Replacements in a minibinder against a Pseudomonadota phosphotransferase

A lysine on a strand, with a glutamate close by and hydrophobic side chains around it, was the most distinctive residue of this site. The target was a phosphotransferase from Pseudomonadota, possibly a single domain of it, and the binder was an 82-residue minibinder with three helices. All structures were predicted, and every binding outcome was computed from them rather than measured.

Target sequence: MNTQTIPFSGLTPDTILAAVDSVGLLSDGRLLALNSYENRVYQVGIENAAPIIVKFYRPERWSDAAILEEHAFLAELADSELPITPALSFDGHTLFYCAGFRFALFPKQKWTRTRNSRLRNL

Starting binder: MSKKKIINKPKPLKMVLQDALLIEDAELFDQFLEILKKLFKDLVKSSSEEEKEESKKILKEFKEFIEEIKEYHKKMLEEKKQ

This is the structural model for those sequences.
């Protein structure tokens, strides 16, 4: 039995797109898997808008409270000019659930070099 | 930073650190990691003597995870050289 398959079993392209749609966005079917460690991260195309980043948290790894602490920490770091974006908020929430998976949404940007030339001035 | 010290939240640091893997450019990856490491070291330096032992333990765990993430990033870059 492959343990890597079991944690994210059922995280299919259709499920990923459904998760994005469930927060009120309109996905357009474009989907790209990105590098990740214990979580699964995707770039998802959005109709008439820039793509977004969706992070699916590994089941049973981190509590909901720990994930929300991450989101609060990211918001603090966003004020520091680091190449970090806060999680997107929908109806006042940053952590969502679809098909038994927990996820959060992020803007695509913040990995380009243009802003990062000033990282050393923290 | 606001009222909360980063030292008291090692889990968010680990969760943010692994997102460095989204940065494919090696120079930007290194810069991101160095900024996080410097931020954490500065927070450890400002900790009270009462907190010193726990802070050292957390710093050791953070440094070990940084090395793990660097190795993972190196493997990902080597796989893309094909």
């Amino acid at each position: 039995m492959n343990t890597q398959t079991i944690p994210f079993s059922g995280l299919t392209p259709d499920t990923i797109l459904a998760a994005v749609d469930s927060v009120g966005l309109l996905s357009d079917g474009r989907l790209l898997a990105l590098n990740s460690y214990e979580n699964r991260v995707y770039q998802v195309g959005i109709e008439n808008a820039a793509p977004i980043i969706v992070k699916f948290y590994r089941p049973e790894r981190w509590s909901d409270a720990a994930i929300l602490e991450e989101h609060a920490f990211l918001a603090e770091l966003a004020d520091s000019e680091l190449p970090i974006t806060p999680a997107l908020s929908f109806d006042g929430h940053t952590l969502f659930y679809c098909a038994g998976f927990r996820f959060a949404l992020f803007p695509k940007q913040k990995w380009t070099r243009t802003r990062n030339s000033r990282l050393r001035n923290l | 930073m606001s009222k909360k010290k980063i030292i008291n939240k090692p889990k968010p640091l680990k969760m943010v650190l692994q997102d460095a893997l989204l940065i494919e450019d090696a120079e930007l990856f290194d810069q991101f990691l160095e900024i996080l490491k410097k931020l954490f070291k500065d927070l450890v330096k400002s900790s009270s003597e009462e907190e010193k032992e726990e802070s050292k333990k957390i710093l050791k765990e953070f440094k070990e995870f940084i090395e793990e993430i660097k190795e993972y990033h190196k493997k990902m870059l080597e796989e893309k050289k094909q």

In the starting model, binder helix 1 ran across the site, with its Asp19 facing that lysine, target Lys55, and near the glutamate, target Glu70. Helix 2 lay against target Leu82, Pro83 and Ile84, while helix 3 gathered around target Tyr37. Each round made replacements in the working design, meaning the best binder up to that point.

Round 1 put tryptophan in place of Gln18 and isoleucine in place of Glu24, and predicted affinity fell. On helix 1, Gln18 had rested against target Tyr37 and hydrogen bonded to target Glu38 and Asn39, whereas the loop residue Glu24 only grazed target Asn35. The variant could not be placed reliably. A bulky indole may have been a poor substitute for the amide's hydrogen bonding.

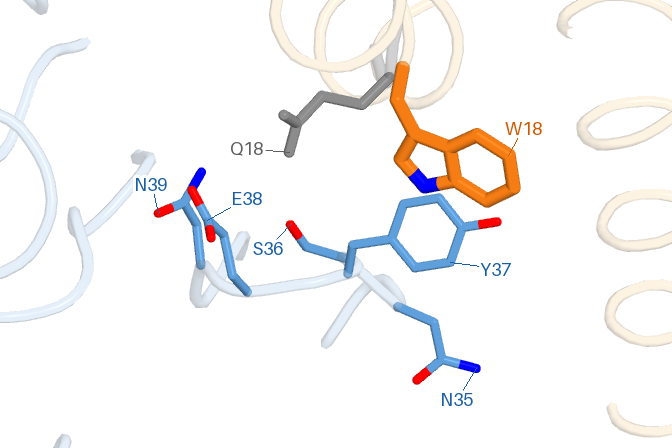
Tryptophan in place of Gln18, with the old side chain gray, the new one orange, and target residues including Tyr37, Glu38 and Asn39 blue. These views use one predicted model apiece and draw its polar contacts as dashes; a bond that most other predictions lack is treated as absent in the text.

Round 2 tried leucine in place of Met15 and phenylalanine in place of Tyr72, a pair predicted to be neutral. Leucine kept methionine's contacts with target Tyr57, Trp62 and Glu70 but lost target Ile67. On helix 3, phenylalanine still met target Tyr37, suggesting that the hydroxyl was dispensable. The starting binder remained the working design.

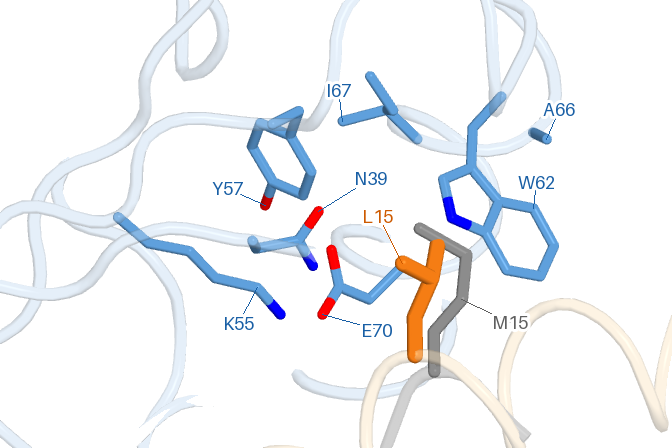
Leucine in place of Met15, with target Tyr57, Trp62, Ile67 and Glu70.

With histidine in place of Asp19 and leucine in place of Lys37, round 3 gave stronger predicted binding. Aspartate had formed a salt bridge with target Lys55 while sitting near the like charge of target Glu70. Histidine hydrogen bonded to target Lys55 and Thr85, including the threonine's backbone, and nestled against target Leu74, Ile84 and Phe106. Binder Phe32 also gained target Leu82. A polar ring plausibly suited this mixed pocket, though its effect was not separated from that of binder position 37 on helix 2, which had no steady contact before or after. Both replacements were carried forward.

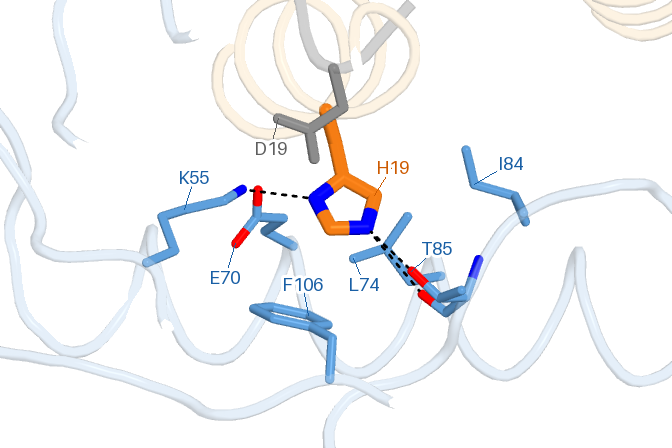
Histidine in place of Asp19, with target Lys55, Glu70, Leu74, Ile84, Thr85 and Phe106.

Round 4 introduced glutamine in place of His19 and phenylalanine in place of Lys80. Predicted affinity fell sharply, and no dependable arrangement of the complex emerged. Glutamine can hydrogen bond but may not have filled the pocket as the ring had. Lys80, at the end of helix 3, had only brushed target Asn35, although its replacement could have contributed.

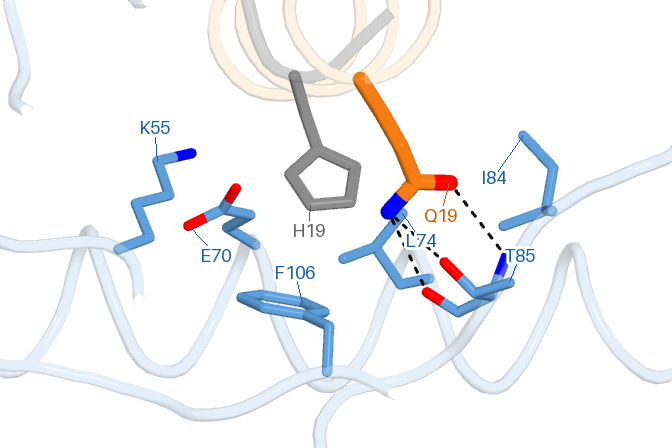
Glutamine in place of His19, near target Lys55, Thr85 and Phe106.

Leucine in place of Ile23 and valine in place of Phe65, in round 5, were expected to reduce affinity. Loop position 23 traded faint contacts with target Pro83 and Trp111 for target Gln109, and valine failed to reach target Tyr37 as phenylalanine had. Helix 1 gained polar contacts with target Glu38 but lost some packing against target Phe73, Leu74 and Lys55, apparently a poor exchange.

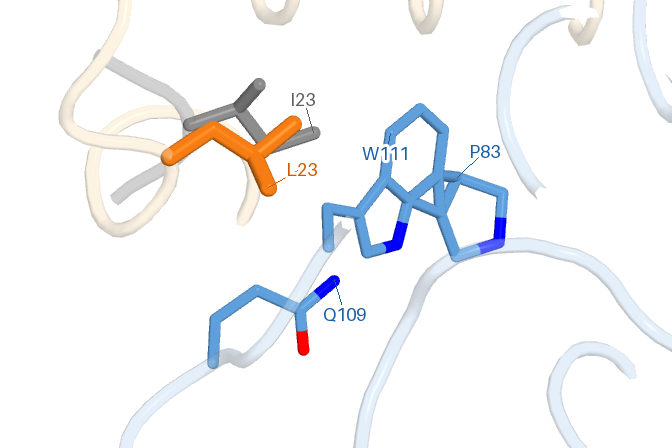
Leucine in place of Ile23, with target Pro83, Gln109 and Trp111.

Round 6 combined glutamate in place of Leu22 with valine in place of Ile35, and predicted binding was far weaker. Leu22 on helix 1 had touched target Ile53, and Ile35 on helix 2 had met target Leu82, Leu119 and Leu122. The variant's placement was uncertain, but burying a charge and shortening a hydrophobic side chain were both plausible costs.

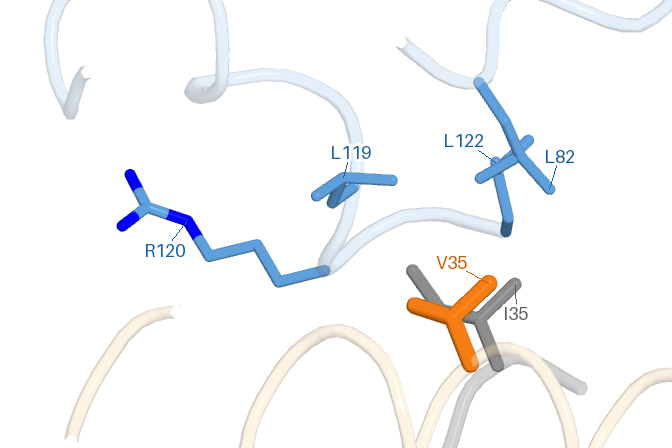
Valine in place of Ile35, beside target Leu82, Leu119 and Leu122.

In round 7, aspartate in place of Ser48 and methionine in place of Ile69 left predicted affinity about where it was. Loop position 48 made no lasting target contact in either form. Methionine leaned on target Tyr37 as isoleucine had, so either hydrophobic shape seemed acceptable there. Neither replacement was kept.

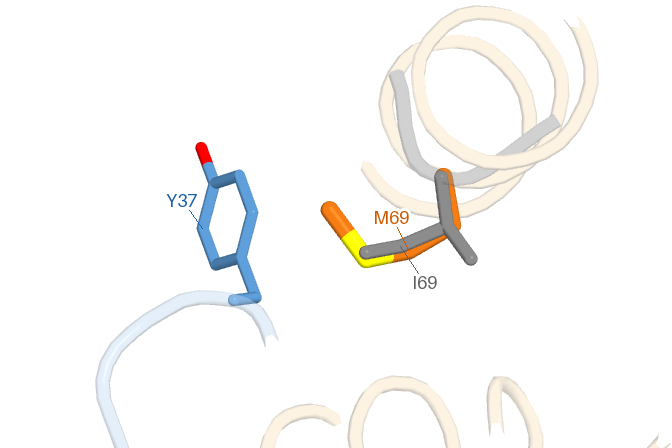
Methionine in place of Ile69, beside target Tyr37.

Round 8, with leucine in place of Ile6 and aspartate in place of Met15, was predicted to be strongly deleterious. Ile6, in the opening loop, had touched target Phe73, while Met15 lay among target Tyr57, Trp62, Ala66, Ile67 and Glu70. No reliable complex resulted. Aspartate was the likelier cause, since it would remove hydrophobic surface and bring an acid close to that glutamate.

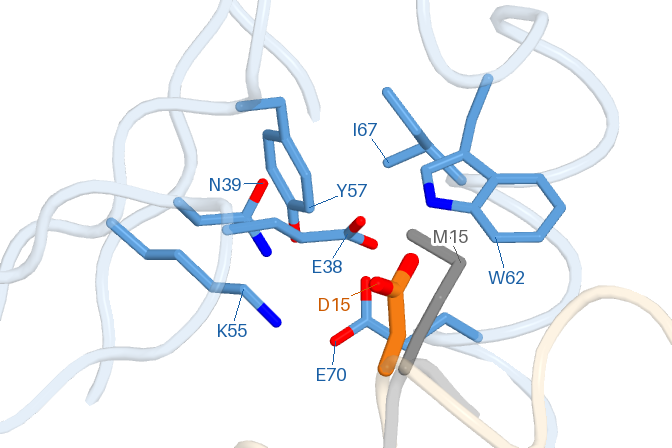
Aspartate in place of Met15, with target Tyr57, Trp62, Ile67 and Glu70.

Phenylalanine in place of Ile23 and valine in place of Tyr72 weakened predicted binding in round 9. Phenylalanine settled against target Trp111, which isoleucine had only skimmed. Valine still touched target Tyr37 but could not make tyrosine's hydrogen bond to its backbone. Because phenylalanine at 72 had been tolerated, the missing ring seemed a better explanation than the missing bond. Binder His19 and Phe32 also lost packing against target Lys55 and Leu82, respectively.

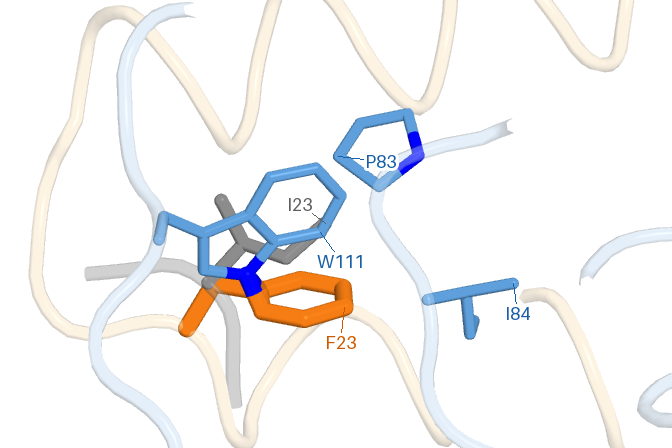
Phenylalanine in place of Ile23, with target Pro83, Ile84 and Trp111.

Round 10 used asparagine in place of His19 and tyrosine in place of Phe65, and predicted affinity dropped. Asparagine hydrogen bonded to target Lys55 and Glu70 but gave up histidine's hydrophobic contacts and its bonds to target Thr85, which may have been the cost. Tyrosine stayed against target Tyr37. Elsewhere, binder Phe32 exchanged target Leu82 and Pro83 for target Trp111, and binder Ile6 lost target Phe73.

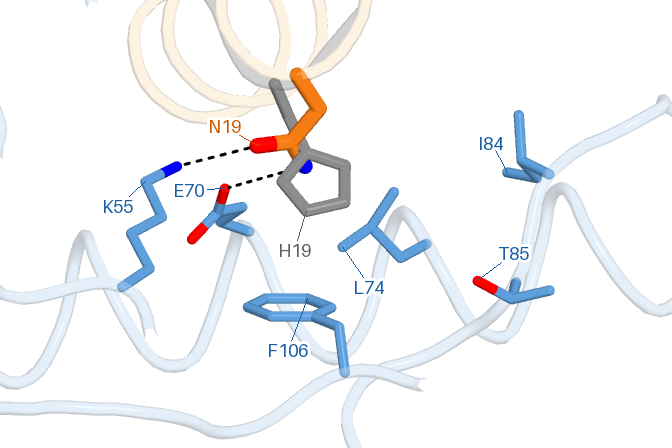
Asparagine in place of His19, near target Lys55, Glu70 and Thr85.

Arginine in place of Gln18 and tyrosine in place of His19 made up round 11 and were expected to reduce affinity greatly. The old pair had hydrogen bonded to target Glu38, Lys55 and Thr85, while the new pair yielded no trustworthy placement. Two larger neighbors may have crowded helix 1 out of the site, even though arginine could in principle pair with a glutamate.

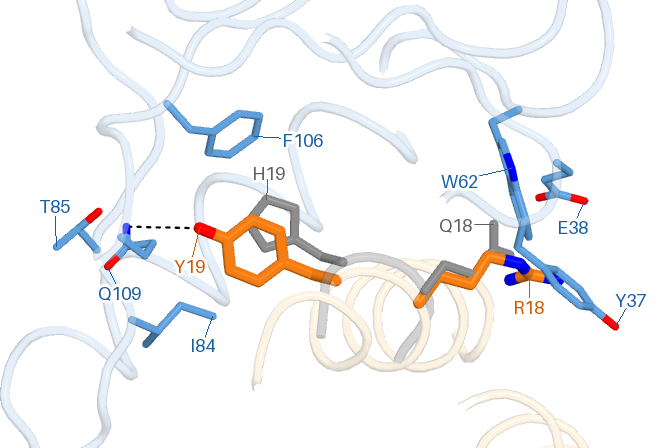
Arginine in place of Gln18 and tyrosine in place of His19, with target Tyr37, Glu38, Thr85 and Phe106.

Round 12 put threonine in place of Pro12 and aspartate in place of His19, with essentially no change in predicted binding. Position 12, early in helix 1, switched from target Glu69 to target Phe73. Aspartate recovered its salt bridge to target Lys55, along with its proximity to target Glu70. Either threonine offset the loss of histidine, or histidine mattered less than its contacts implied. The working design kept Pro12 and His19.

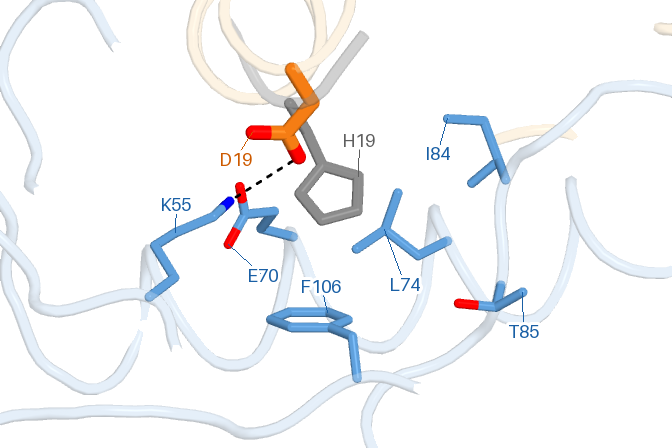
Aspartate in place of His19, near target Lys55, Glu70 and Thr85.

With glutamine in place of Met15 and lysine in place of Gln18, round 13 saw predicted affinity fall steeply. The variant had no convincing position of its own on the target. Glutamine would have set a polar amide where methionine met target Tyr57 and Trp62, and lysine may not have reproduced the fit of Gln18 against target Tyr37 and Glu38.

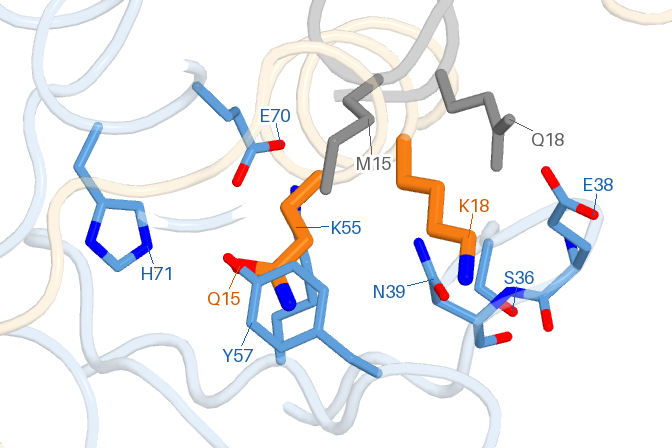
Glutamine in place of Met15 and lysine in place of Gln18, laid onto the earlier design's pose, with target Glu38, Asn39, Tyr57 and Glu70.

Round 14 paired glutamate in place of Leu21 with glutamine in place of Glu68. Predicted binding was much weaker. Leu21 on helix 1 had made only glancing contact with target Asn35, Ser36 and Tyr37, and Glu68 on helix 3 had touched and hydrogen bonded to that tyrosine. These contacts did not readily explain so large a loss, and the variant's geometry was too uncertain to help.

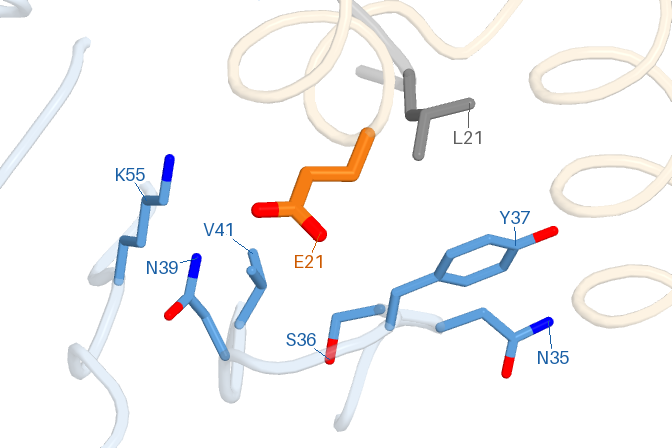
Glutamate in place of Leu21, beside target Asn35, Ser36 and Tyr37.

Lysine in place of Leu28 and phenylalanine in place of Leu39, both on helix 2, were predicted to be deleterious in round 15. Lysine retained leucine's contact with target Trp111 but lost target Pro83, and position 39 lost its light touch on target Leu77. Binder Ile6 and Ile35 also parted from target Phe73 and Leu122, respectively, which suggested generally looser hydrophobic packing.

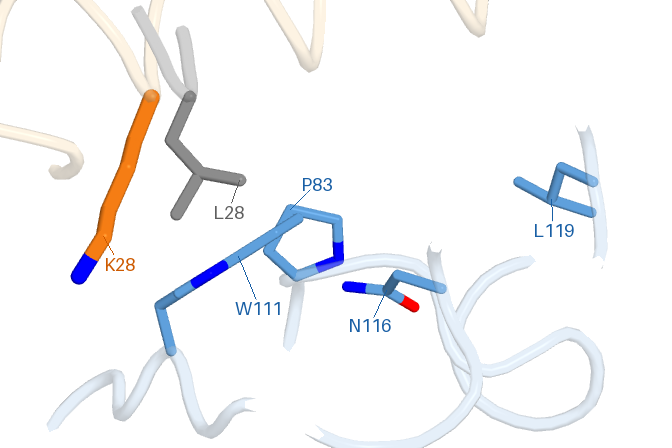
Lysine in place of Leu28, with target Pro83, Trp111 and Leu119.

Round 16 brought histidine in place of Gln31 and proline in place of Phe32, and the fall in predicted affinity was large. Gln31 had scarcely reached target Leu119, but Phe32 had covered target Leu82, Pro83 and Ile84. The complex could no longer be modelled with confidence. Proline was the main suspect, as it removed the aromatic ring and tends to disrupt helices.

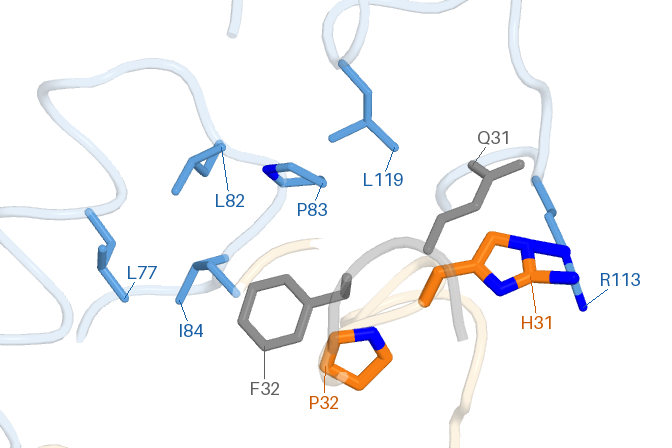
Histidine in place of Gln31 and proline in place of Phe32, with target Leu82, Pro83, Ile84 and Leu119.

Round 17 put threonine in place of Pro12 and tyrosine in place of Leu13, and predicted affinity rose sharply. Threonine kept proline's contact with target Glu69 and added target Phe73. Tyrosine lay against that same phenylalanine, as leucine had, while binder Met15 lost target Tyr57. Aromatic packing and fuller coverage of target Phe73 may explain the gain, though neither replacement was tried alone. Both entered the working design.

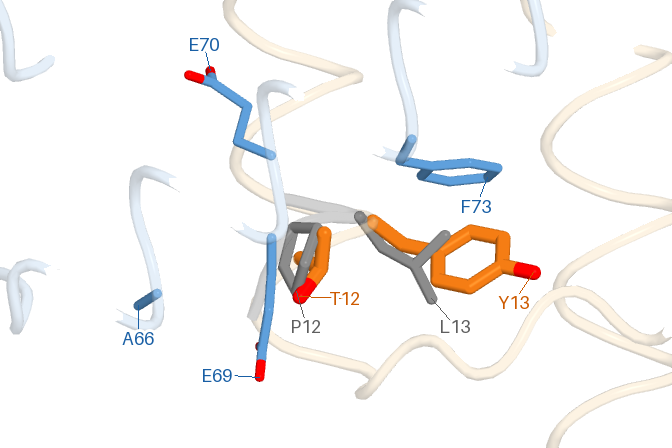
Threonine in place of Pro12 and tyrosine in place of Leu13, with target Glu69 and Phe73.

In round 18, glutamate in place of Lys4, valine in place of Leu28 and aspartate in place of Gln31 were together expected to enhance affinity. Leucine had been touching target Trp111 and Leu119, whereas valine met target Pro83 and Trp111. Position 31 lost its marginal contact with target Leu119, and loop position 4 had no steady partner either way. Added negative charge might have suited the target's arginine-rich tail, but no new salt bridge supported that idea. All three were kept.

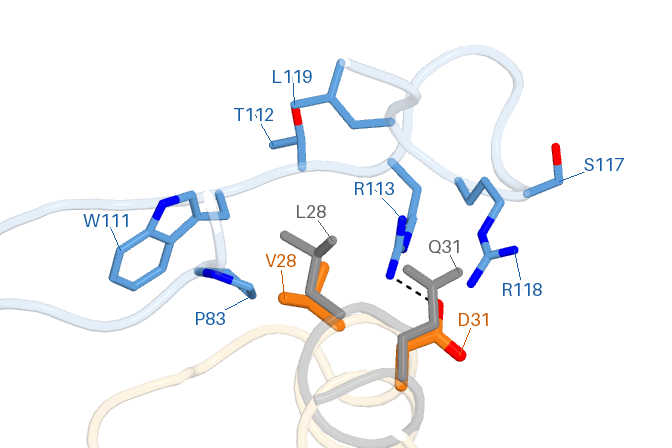
Valine in place of Leu28 and aspartate in place of Gln31, with target Pro83, Trp111, Arg113 and Leu119.

That design was the best overall, with a confidently modelled interface and far stronger predicted binding than the start. It carried Glu4, Thr12, Tyr13, His19, Val28, Asp31 and Leu37.

Final binder: MSKEKIINKPKTYKMVLQHALLIEDAEVFDDFLEILLKLFKDLVKSSSEEEKEESKKILKEFKEFIEEIKEYHKKMLEEKKQ

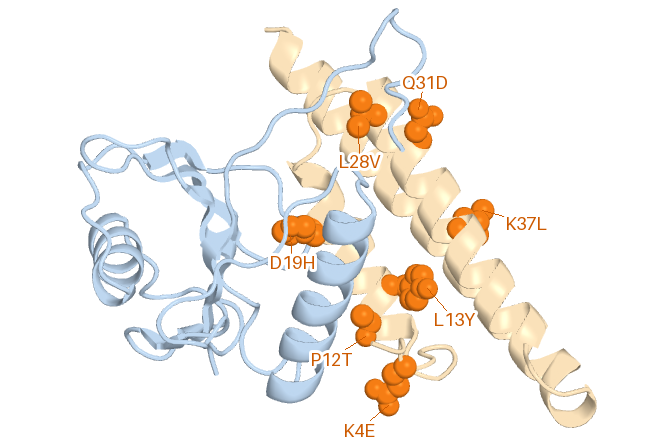
The whole final complex, with the target pale blue, the binder pale orange, and side chains that differ from the start as orange spheres.

Taken together, the predictions favored a binder whose first helix covered target Phe73, here with Thr12, an aromatic Tyr13 and Val16, helped by binder Ile6 and Leu36. Position 15 called for a hydrophobic side chain, methionine or leucine, against target Tyr57 and Trp62, and position 18 for glutamine beside target Glu38. At 19, histidine combined hydrogen bonds to target Lys55 and Thr85 with hydrophobic packing, although aspartate was tolerated alongside Thr12. On the flanks, the models favored hydrophobic Val28, Phe32 and Ile35 over target Leu82 to Ile84 and Trp111. Around target Tyr37, they favored binder rings at 65 and 72, a hydrogen-bonding Glu68, and isoleucine or methionine at 69.

The predictions disfavored variants with charges at binder positions 15, 21, 22 or 28, glutamine at 15, larger side chains at 18, glutamine, asparagine or tyrosine at 19, leucine or phenylalanine at 23, valine at 65 or 72, or proline at 32. Since every round changed more than one residue, these are patterns to avoid rather than established effects of single replacements.